The target is an antibiotic biosynthesis monooxygenase family protein from Bacillaceae, possibly a single domain of it.

Target sequence: MYTYITSGTYYFLKQVMEKNPNEKILMMQNAETSQIWHETKGSTVFQSPRKYEVILAVGPLENKGFAAVNHIPVREEGRPVFEYNFTESMKKAESFPGFKAIRVLRPLTNDSYIVMTIWQNEDAYHVWKKSPAFADAHKNVSALESVKSHSVFSGPSYVKLFVLGDEELDDSK

Starting binder sequence: GLTAEEVFIQLLIMGYSYAEAILIKHIIMEPGSLSEDQERFLEDFLDSLSDEDQREVDQQLFEAAERGEDTVEVLLRIARARQ

Predicted complex (target, then binder):
């Protein structure tokens, strides 16, 4: 399963979606940018997309809600350590109110991993982030001091927030 | 049990920012090392940041980690300087 991502103007991206009504394509928008995401087992109709393999998927992708998209730059040699850690994180988010879906995307090029979570709305995402549930669940974990290991990351991660849907956001200010 | 690095990776996967994950990992792995007032101060500081300031703070913390510095101490320093 693959995810292909491209950015552009809302109008251009909307036309790509309308020309491909049978493909699973999500529209993500914020004040700065619009993106479309194509999830498929096959090839994409996007020109020069960023290309990812879906290595984890929970929940259906609906073209509505609120998305948090985390870009995580991982060194080549750190990929196995990074990928080992998905299962517990999924279980904690999956049970939280307002959670809809998660995708973990392995880059097929020299790019960052992407972790997308979809929430019913923006409030659900912020309630999750401010919840002590993650910290409380880990209080009884035996913390083994790791041997000094190689850094997994090649830079700091960053999160971008988007509204899902194929209706144009009002960008008048 | 989970290592500090594994906890950090899980926090990033769950959608925390780089700085948020550093703070939360520290609270989990070194309980009591920060006072409740310090924890609240840092949480409020991170919540107040614009996207651009968040990226700047995250970059400073990454560079500090690459230098072998205590990233939570660096975060405290940054937050106090911006009071």
């Amino acid at each position: 399963m693959y995810t292909y991502i491209t950015s552009g103007t809302y109008y251009f991206l909307k036309q790509v979606m309308e020309k491909n009504p049978n493909e699973k394509i999500l529209m993500m928008q914020n004040a700065e940018t619009s993106q479309i995401w194509h999830e498929t087992k096959g090839s994409t109709v996007f020109q020069s997309p960023r290309k990812y393999e879906v290595i984890l998927a929970v929940g259906p992708l609906e073209n509505k809600g609120f998305a948090a998209v985390n870009h995580i730059p991982v060194r080549e040699e750190g990929r196995p350590v990074f990928e080992y850690n998905f299962t517990e994180s999924m279980k904690k988010a999956e049970s939280f109110p307002g959670f809809k879906a998660i995708r973990v995307l392995r880059p097929l090029t020299n790019d960052s991993y992407i972790v997308m979570t979809i929430w019913q709305n923006e409030d659900a995402y912020h309630v999750w982030k401010k919840s002590p549930a993650f910290a409380d669940a880990h209080k009884n974990v035996s913390a083994l001091e790791s041997v000094k290991s190689h850094s997994v990351f090649s830079g700091p991660s960053y999160v971008k927030l988007f509204v899902l849907g194929d209706e144009e956001l009002d960008d008048s200010k | 049990g989970l290592t500090a690095e594994e906890v950090f990776i899980q926090l990033l996967i769950m959608g925390y920012s780089y700085a948020e994950a550093i703070l939360i990992k520290h609270i989990i792995m070194e309980p009591g090392s920060l006072s409740e007032d310090q924890e609240r101060f840092l949480e409020d500081f991170l919540d107040s940041l614009s996207d651009e300031d968040q990226r700047e703070v995250d970059q400073q913390l990454f560079e500090a980690a690459e230098r072998g510095e205590d990233t939570v101490e660096v975060l405290l320093r940054i937050a106090r300087a911006r009071q």

Every structure and outcome here comes from computational prediction of the binding interface, not from measurement.

## Variant 1: positions 6, 62 and 66

The binder received aspartate in place of Glu6, glutamate in place of Phe62 and proline in place of Glu66. Glu6 had rested against the target's Asn85, Phe62 had covered its Ser154–Pro156 loop, and Glu66 had formed a salt bridge with its Arg75.

The modelled interface deteriorated sharply, and no reliable binding arrangement emerged. Losing an aromatic ring or putting proline in a helix could each explain this.

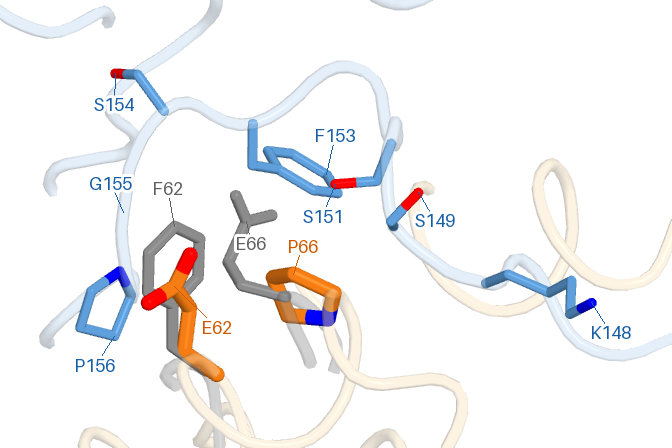
Glutamate and proline in place of Phe62 and Glu66 near target Phe153–Pro156, with old side chains gray, new ones orange and target residues blue. The close-ups each come from a single predicted structure, whose polar contacts are dashed; the description keeps to bonds found in a majority of the models.

## Variant 2: position 5

Next came arginine in place of Glu5, a first-helix residue that only grazed the target's Val81, Ser149 and Val152.

Predicted affinity increased, and this variant became the parent, the design on which further substitutions were made. Arginine lay against Val81 and Ser149, probably helped by its longer reach. The binder's Tyr16 also gained a backbone hydrogen bond to target Asn70.

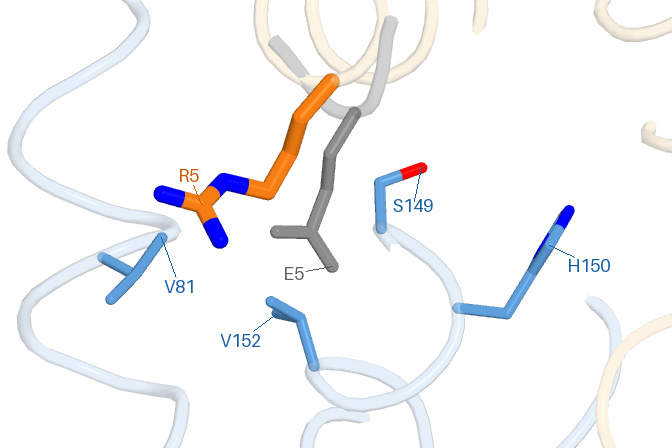
Arginine in place of Glu5, beside target Val81 and Ser149.

## Variant 3: positions 10 and 30

This variant had glutamate in place of Gln10 and lysine in place of Glu30. Gln10 had hydrogen-bonded to the target's Ser89 and His138 and touched Phe134; Glu30, in a loop, had no lasting contact.

The modelled interface improved, and both substitutions were carried forward. Glu10 kept those hydrogen bonds and added target Thr87 as a partner, while Lys30 merely brushed Ser146. The added bonding may have helped, though neither substitution was tested alone.

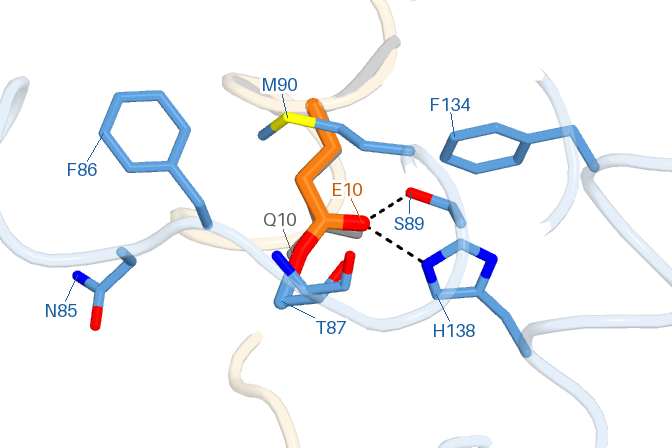
Glutamate in place of Gln10, among target Thr87, Ser89, Phe134 and His138.

## Variant 4: positions 10 and 16

Phenylalanine went in place of both Glu10, with its polar partners, and Tyr16, a loop residue lying against the target's Trp128 and Lys129.

Predicted affinity decreased. Phe10 nestled against target Ser89, Met90, Trp128 and Phe134 but could not make glutamate's hydrogen bonds. Phe16 kept its packing but lost the backbone bond to Asn70. The extra nonpolar contact apparently did not repay these losses.

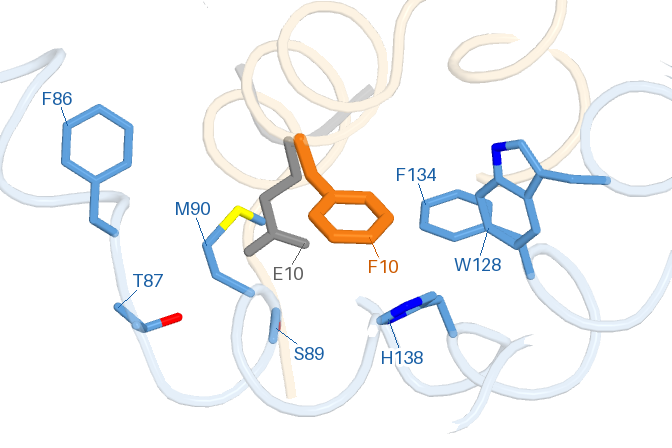
Phenylalanine in place of Glu10, near target Ser89, Met90, Trp128 and Phe134.

## Variant 5: positions 10, 55 and 68

Here the binder took leucine in place of the hydrogen-bonding Glu10, threonine in place of Arg55 and isoleucine in place of Gly68. Arg55 had sat near the target's like-charged Lys160, and Gly68 had no regular partner.

The modelled interface deteriorated greatly, leaving the binder's placement uncertain. Position 10 had again lost its polar group, although replacing a flexible loop glycine might also have mattered.

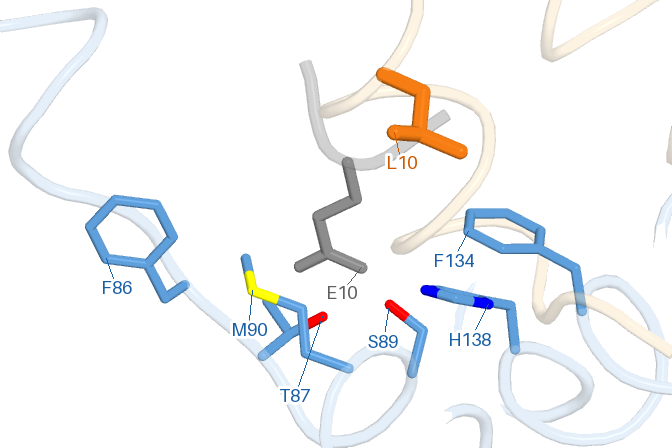
Leucine in place of Glu10, overlaid on the parent's pose near target Thr87, Ser89 and His138.

## Variant 6: position 8

Tyrosine in place of Phe8 added a hydroxyl to a first-helix ring that leaned on the target's Phe153.

Predicted affinity fell steeply. The ring still met Phe153, but the binder's Glu10 lost its bond to Thr87, and Tyr16 its contact with Trp128. The hydroxyl may have unsettled the helix's fit, though the local contacts do not explain so large a loss.

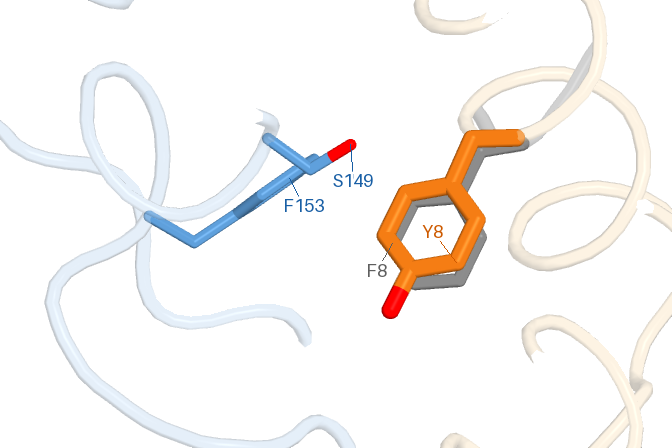
Tyrosine in place of Phe8, beside target Ser149 and Phe153.

## Variant 7: position 20

In the second helix, aspartate in place of Glu20 shortened a side chain that formed a salt bridge with the target's Lys129.

Predicted affinity was essentially unchanged, and the parent stayed. The bridge survived, suggesting that the flexible lysine could reach either acid.

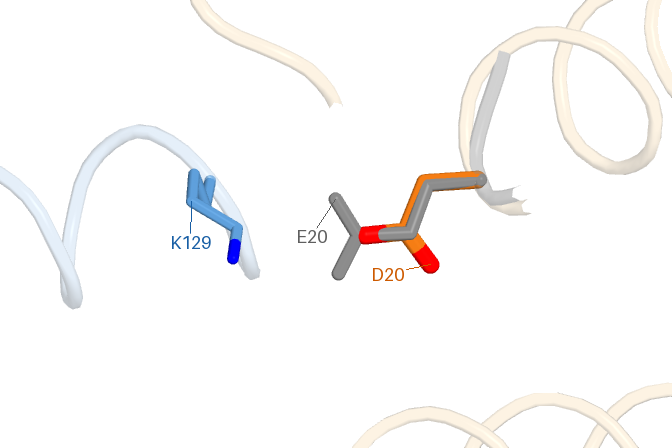
Aspartate in place of Glu20, facing target Lys129.

## Variant 8: positions 11, 15 and 16

This variant carried lysine in place of both Leu11 and Gly15, and methionine in place of Tyr16. On the target, Leu11 had touched Phe134, Gly15's backbone had bonded to Tyr125, and Tyr16 had engaged Asn70, Trp128 and Lys129.

A large deterioration of the modelled interface followed, with no dependable pose. New charges at a nonpolar contact and a close backbone contact were plausible causes.

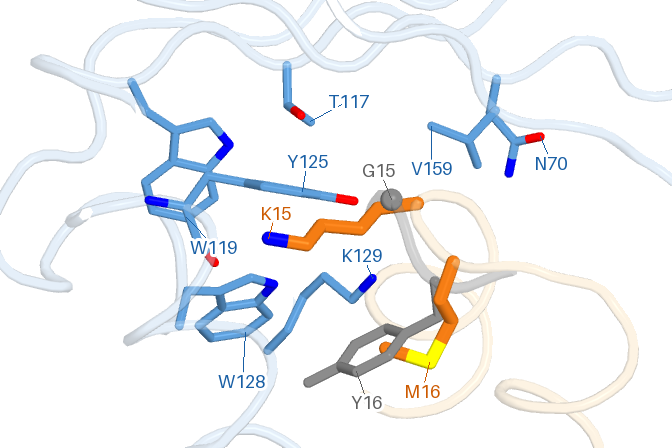
Methionine and lysine in place of Tyr16 and Gly15, overlaid on the parent's pose near target Asn70, Tyr125, Trp128 and Lys129.

## Variant 9: positions 11, 12 and 62

The substitutions were tryptophan in place of Leu11, glutamine in place of Leu12 and lysine in place of Phe62. Leu11 had met the target's Phe134, Leu12 its Ile72, Phe153 and Ser157, and Phe62 its Phe153–Pro156 stretch.

Predicted affinity dropped heavily, and the binder could not be placed with confidence. Polar groups probably suited the Phe153 region poorly, and tryptophan may have been too bulky.

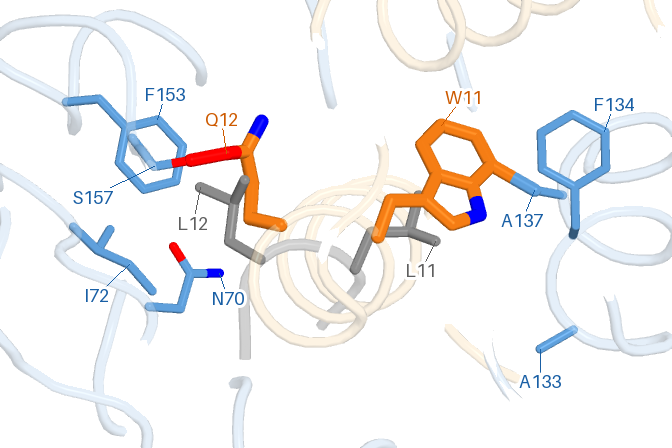
Glutamine and tryptophan in place of Leu12 and Leu11, near target Ile72, Phe134 and Phe153.

## Variant 10: positions 9 and 18

Leucine went in place of Ile9, which touched the target's Phe82 and Phe153, and phenylalanine in place of Tyr18, which touched its Pro156.

The modelled interface deteriorated severely. Both new residues kept those partners and Leu9 added Asn85, but the binder's Gly15 lost its bond to Tyr125. Even conservative changes may have shifted the fit, though which one did so was unclear.

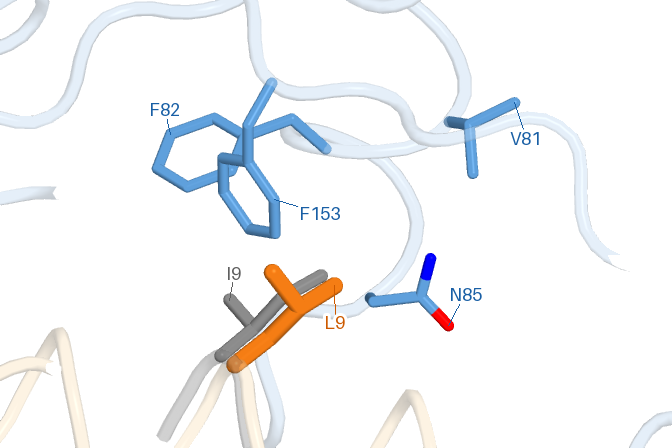
Leucine in place of Ile9, among target Phe82, Asn85 and Phe153.

## Variant 11: position 31

Isoleucine in place of Pro31 altered a binder loop residue with no persistent target contact.

Predicted affinity decreased substantially. Isoleucine only skimmed target Glu145. Elsewhere some contacts formed, but the binder's Glu10, Met14 and Tyr16 lost hydrogen bonds to Thr87, Trp128 and Asn70, respectively. Proline's rigidity may have supported the interface from a distance.

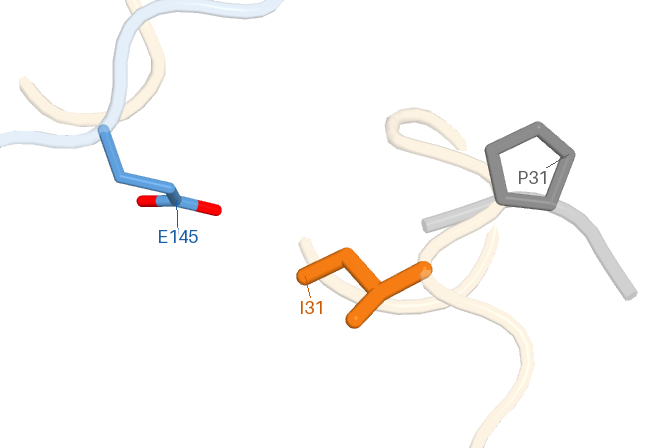
Isoleucine in place of Pro31 near target Glu145, with the old binder overlaid on the new pose.

## Variant 12: position 4

Near the start of the first helix came aspartate in place of Ala4, which lightly touched the target's Glu145.

The modelled interface held about level, so the parent was retained. Aspartate made no sustained contact, suggesting that this peripheral position had room for a charge.

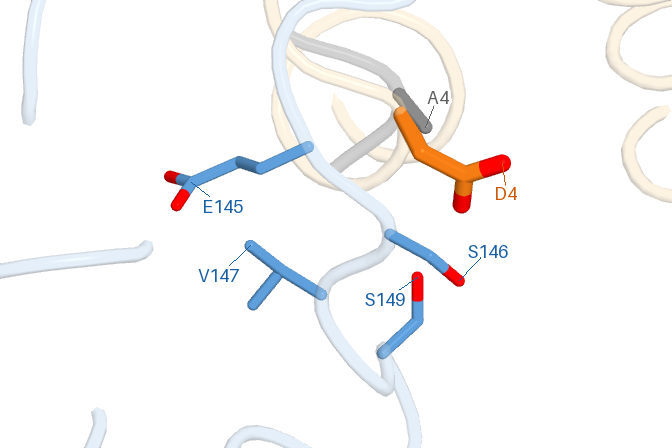
Aspartate in place of Ala4, near target Glu145–Val147.

## Variant 13: positions 11 and 47

The binder received lysine in place of Leu11, a partner of target Phe134, and tryptophan in place of Asp47, whose salt bridge linked the third helix to target Lys130.

There was a large decrease in predicted affinity. The binder shifted, and Trp47 lay against Lys129 and Lys130. Lys11 found no stable partner, and the binder's Val7 and Glu10 also left Phe134. Both the lost packing and the lost bridge may have contributed.

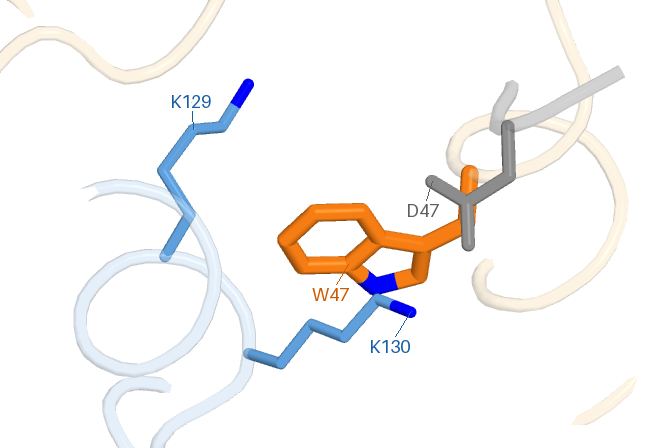
Tryptophan in place of Asp47, beside target Lys129 and Lys130.

## Variant 14: positions 10, 16 and 29

This variant combined glutamine in place of Glu10, phenylalanine in place of Tyr16 and alanine in place of Met29. On the target, Glu10 had bonded to Thr87, Ser89 and His138, Tyr16 had engaged Asn70, Trp128 and Lys129, and Met29 had touched Val141 and Leu144.

Predicted affinity increased, and all three substitutions entered the new parent. Gln10 kept the His138 bond, Phe16 kept all of tyrosine's contacts, and Ala29 only grazed the Val141–Ala143 loop. The binder's Leu2 gained a backbone bond to Ser142, Lys25 a salt bridge to Glu145, and Ile28 a contact with Val141. The smaller alanine may have let that target loop settle, but its effect was not isolated.

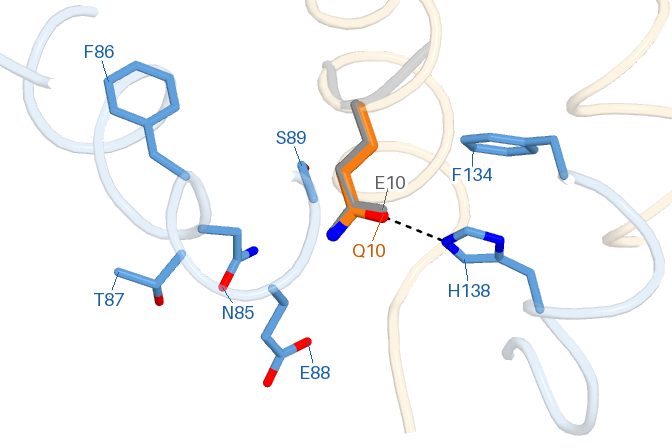
Glutamine in place of Glu10, near target Ser89, Phe134 and His138.

## Variant 15: positions 15, 62 and 66

Next were arginine in place of Gly15, glutamate in place of Phe62 and aspartate in place of Glu66. Gly15 had bonded to target Tyr125 and Phe62 had covered Phe153–Pro156, while Glu66 only brushed Ser151 and Phe153.

The modelled interface deteriorated drastically, yielding no trustworthy pose. This echoed the earlier variants with charges at 15 or 62, although neither position was ever changed alone.

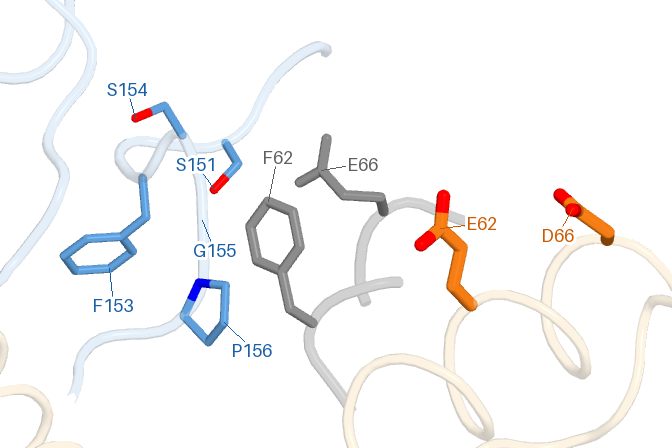
Glutamate and aspartate in place of Phe62 and Glu66, overlaid on the parent's pose near target Ser151 and Phe153–Pro156.

## Variant 16: position 11

Methionine in place of Leu11 offered the target's Phe134 an unbranched nonpolar partner.

Predicted affinity decreased sharply. Methionine still touched Phe134, but the binder's Val7 and Gln10 no longer did, and Phe16 left Trp128. As every replacement of Leu11 had accompanied a large loss, leucine's shape probably mattered along with its hydrophobicity.

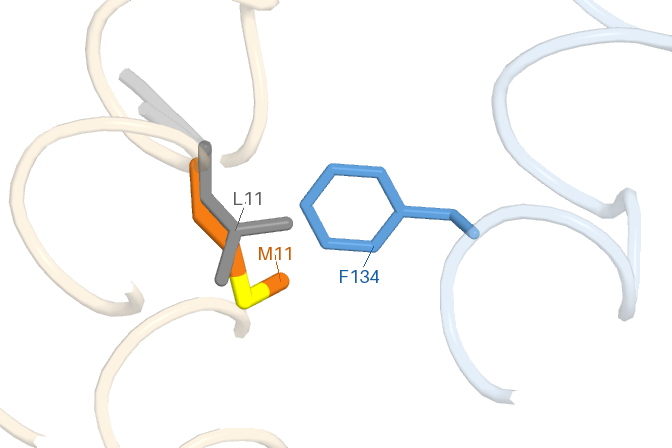
Methionine in place of Leu11, against target Phe134.

## Variant 17: positions 5, 18 and 59

The binder took lysine in place of Arg5, asparagine in place of Tyr18 and methionine in place of Gln59. Arg5 had touched target Val81 and hydrogen-bonded to Ser146; the other two had rested on Pro156.

The modelled interface deteriorated. Lys5 traded arginine's partners for Val147. Asn18 and Met59 kept Pro156, and Asn18 bonded to Ser157, but the binder's Gly15 and Phe16 lost their backbone bonds to Tyr125 and Asn70. Those losses may have outweighed the gains.

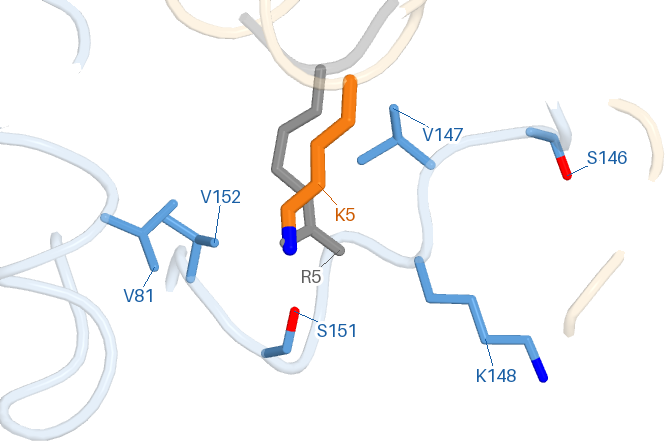
Lysine in place of Arg5, near target Val81, Ser146 and Val147.

## Variant 18: positions 18 and 29

Glycine went in place of Tyr18, which lay on target Pro156, and arginine in place of Ala29, which skimmed Val141–Ala143.

Predicted affinity decreased by a wide margin. Gly18 lost Pro156 and barely reached Ser157. Arg29 touched Val141, bonded to Ala143's backbone and paired with Glu145, but the binder's Lys25 lost its own bridge to that glutamate. Arginine thus seemed to swap one bridge for another, while glycine removed packing and possibly weakened the helix.

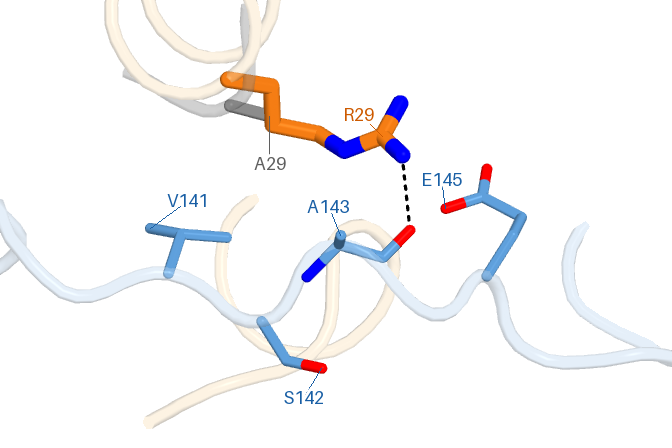
Arginine in place of Ala29, beside target Val141, Ala143 and Glu145.

## What the predictions favored

Variant 14 was the best overall, with a confidently modelled interface and much higher predicted affinity than the start. It differed by Arg5, Phe16, Ala29 and Lys30, position 10 having returned to glutamine.

Final binder sequence: GLTAREVFIQLLIMGFSYAEAILIKHIIAKPGSLSEDQERFLEDFLDSLSDEDQREVDQQLFEAAERGEDTVEVLLRIARARQ

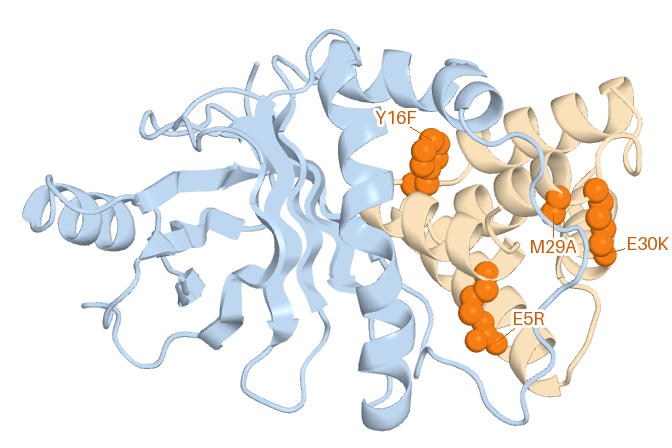
The final complex, with the target pale blue, the binder pale orange and side chains that differ from the start as orange spheres.

The predictions favored a closely fitted, nonpolar first helix: Phe8, Ile9 and Leu12 against the target's Phe153, Phe82 and Ile72, and Leu11 against Phe134. Ile13 and Met14, never varied, extended this surface to target Phe86 and Trp128. Beyond that helix, the better models kept glycine at 15 and an aromatic residue at 16, with backbone bonds to target Tyr125 and Asn70, and Tyr18 and Phe62 on Pro156.

Among polar positions, the predictions preferred arginine at 5, glutamine or glutamate at 10 facing target His138, and acids at 20 and 47 facing Lys129 and Lys130. Alanine at 29 accompanied a salt bridge from the binder's Lys25 to Glu145.

They disfavored variants with charges at 11, 15 or 62, a nonpolar residue at 10, or isoleucine in place of Pro31, though most of these came with other substitutions. At positions 8 and 11, even a close chemical relative was enough to lower predicted affinity greatly.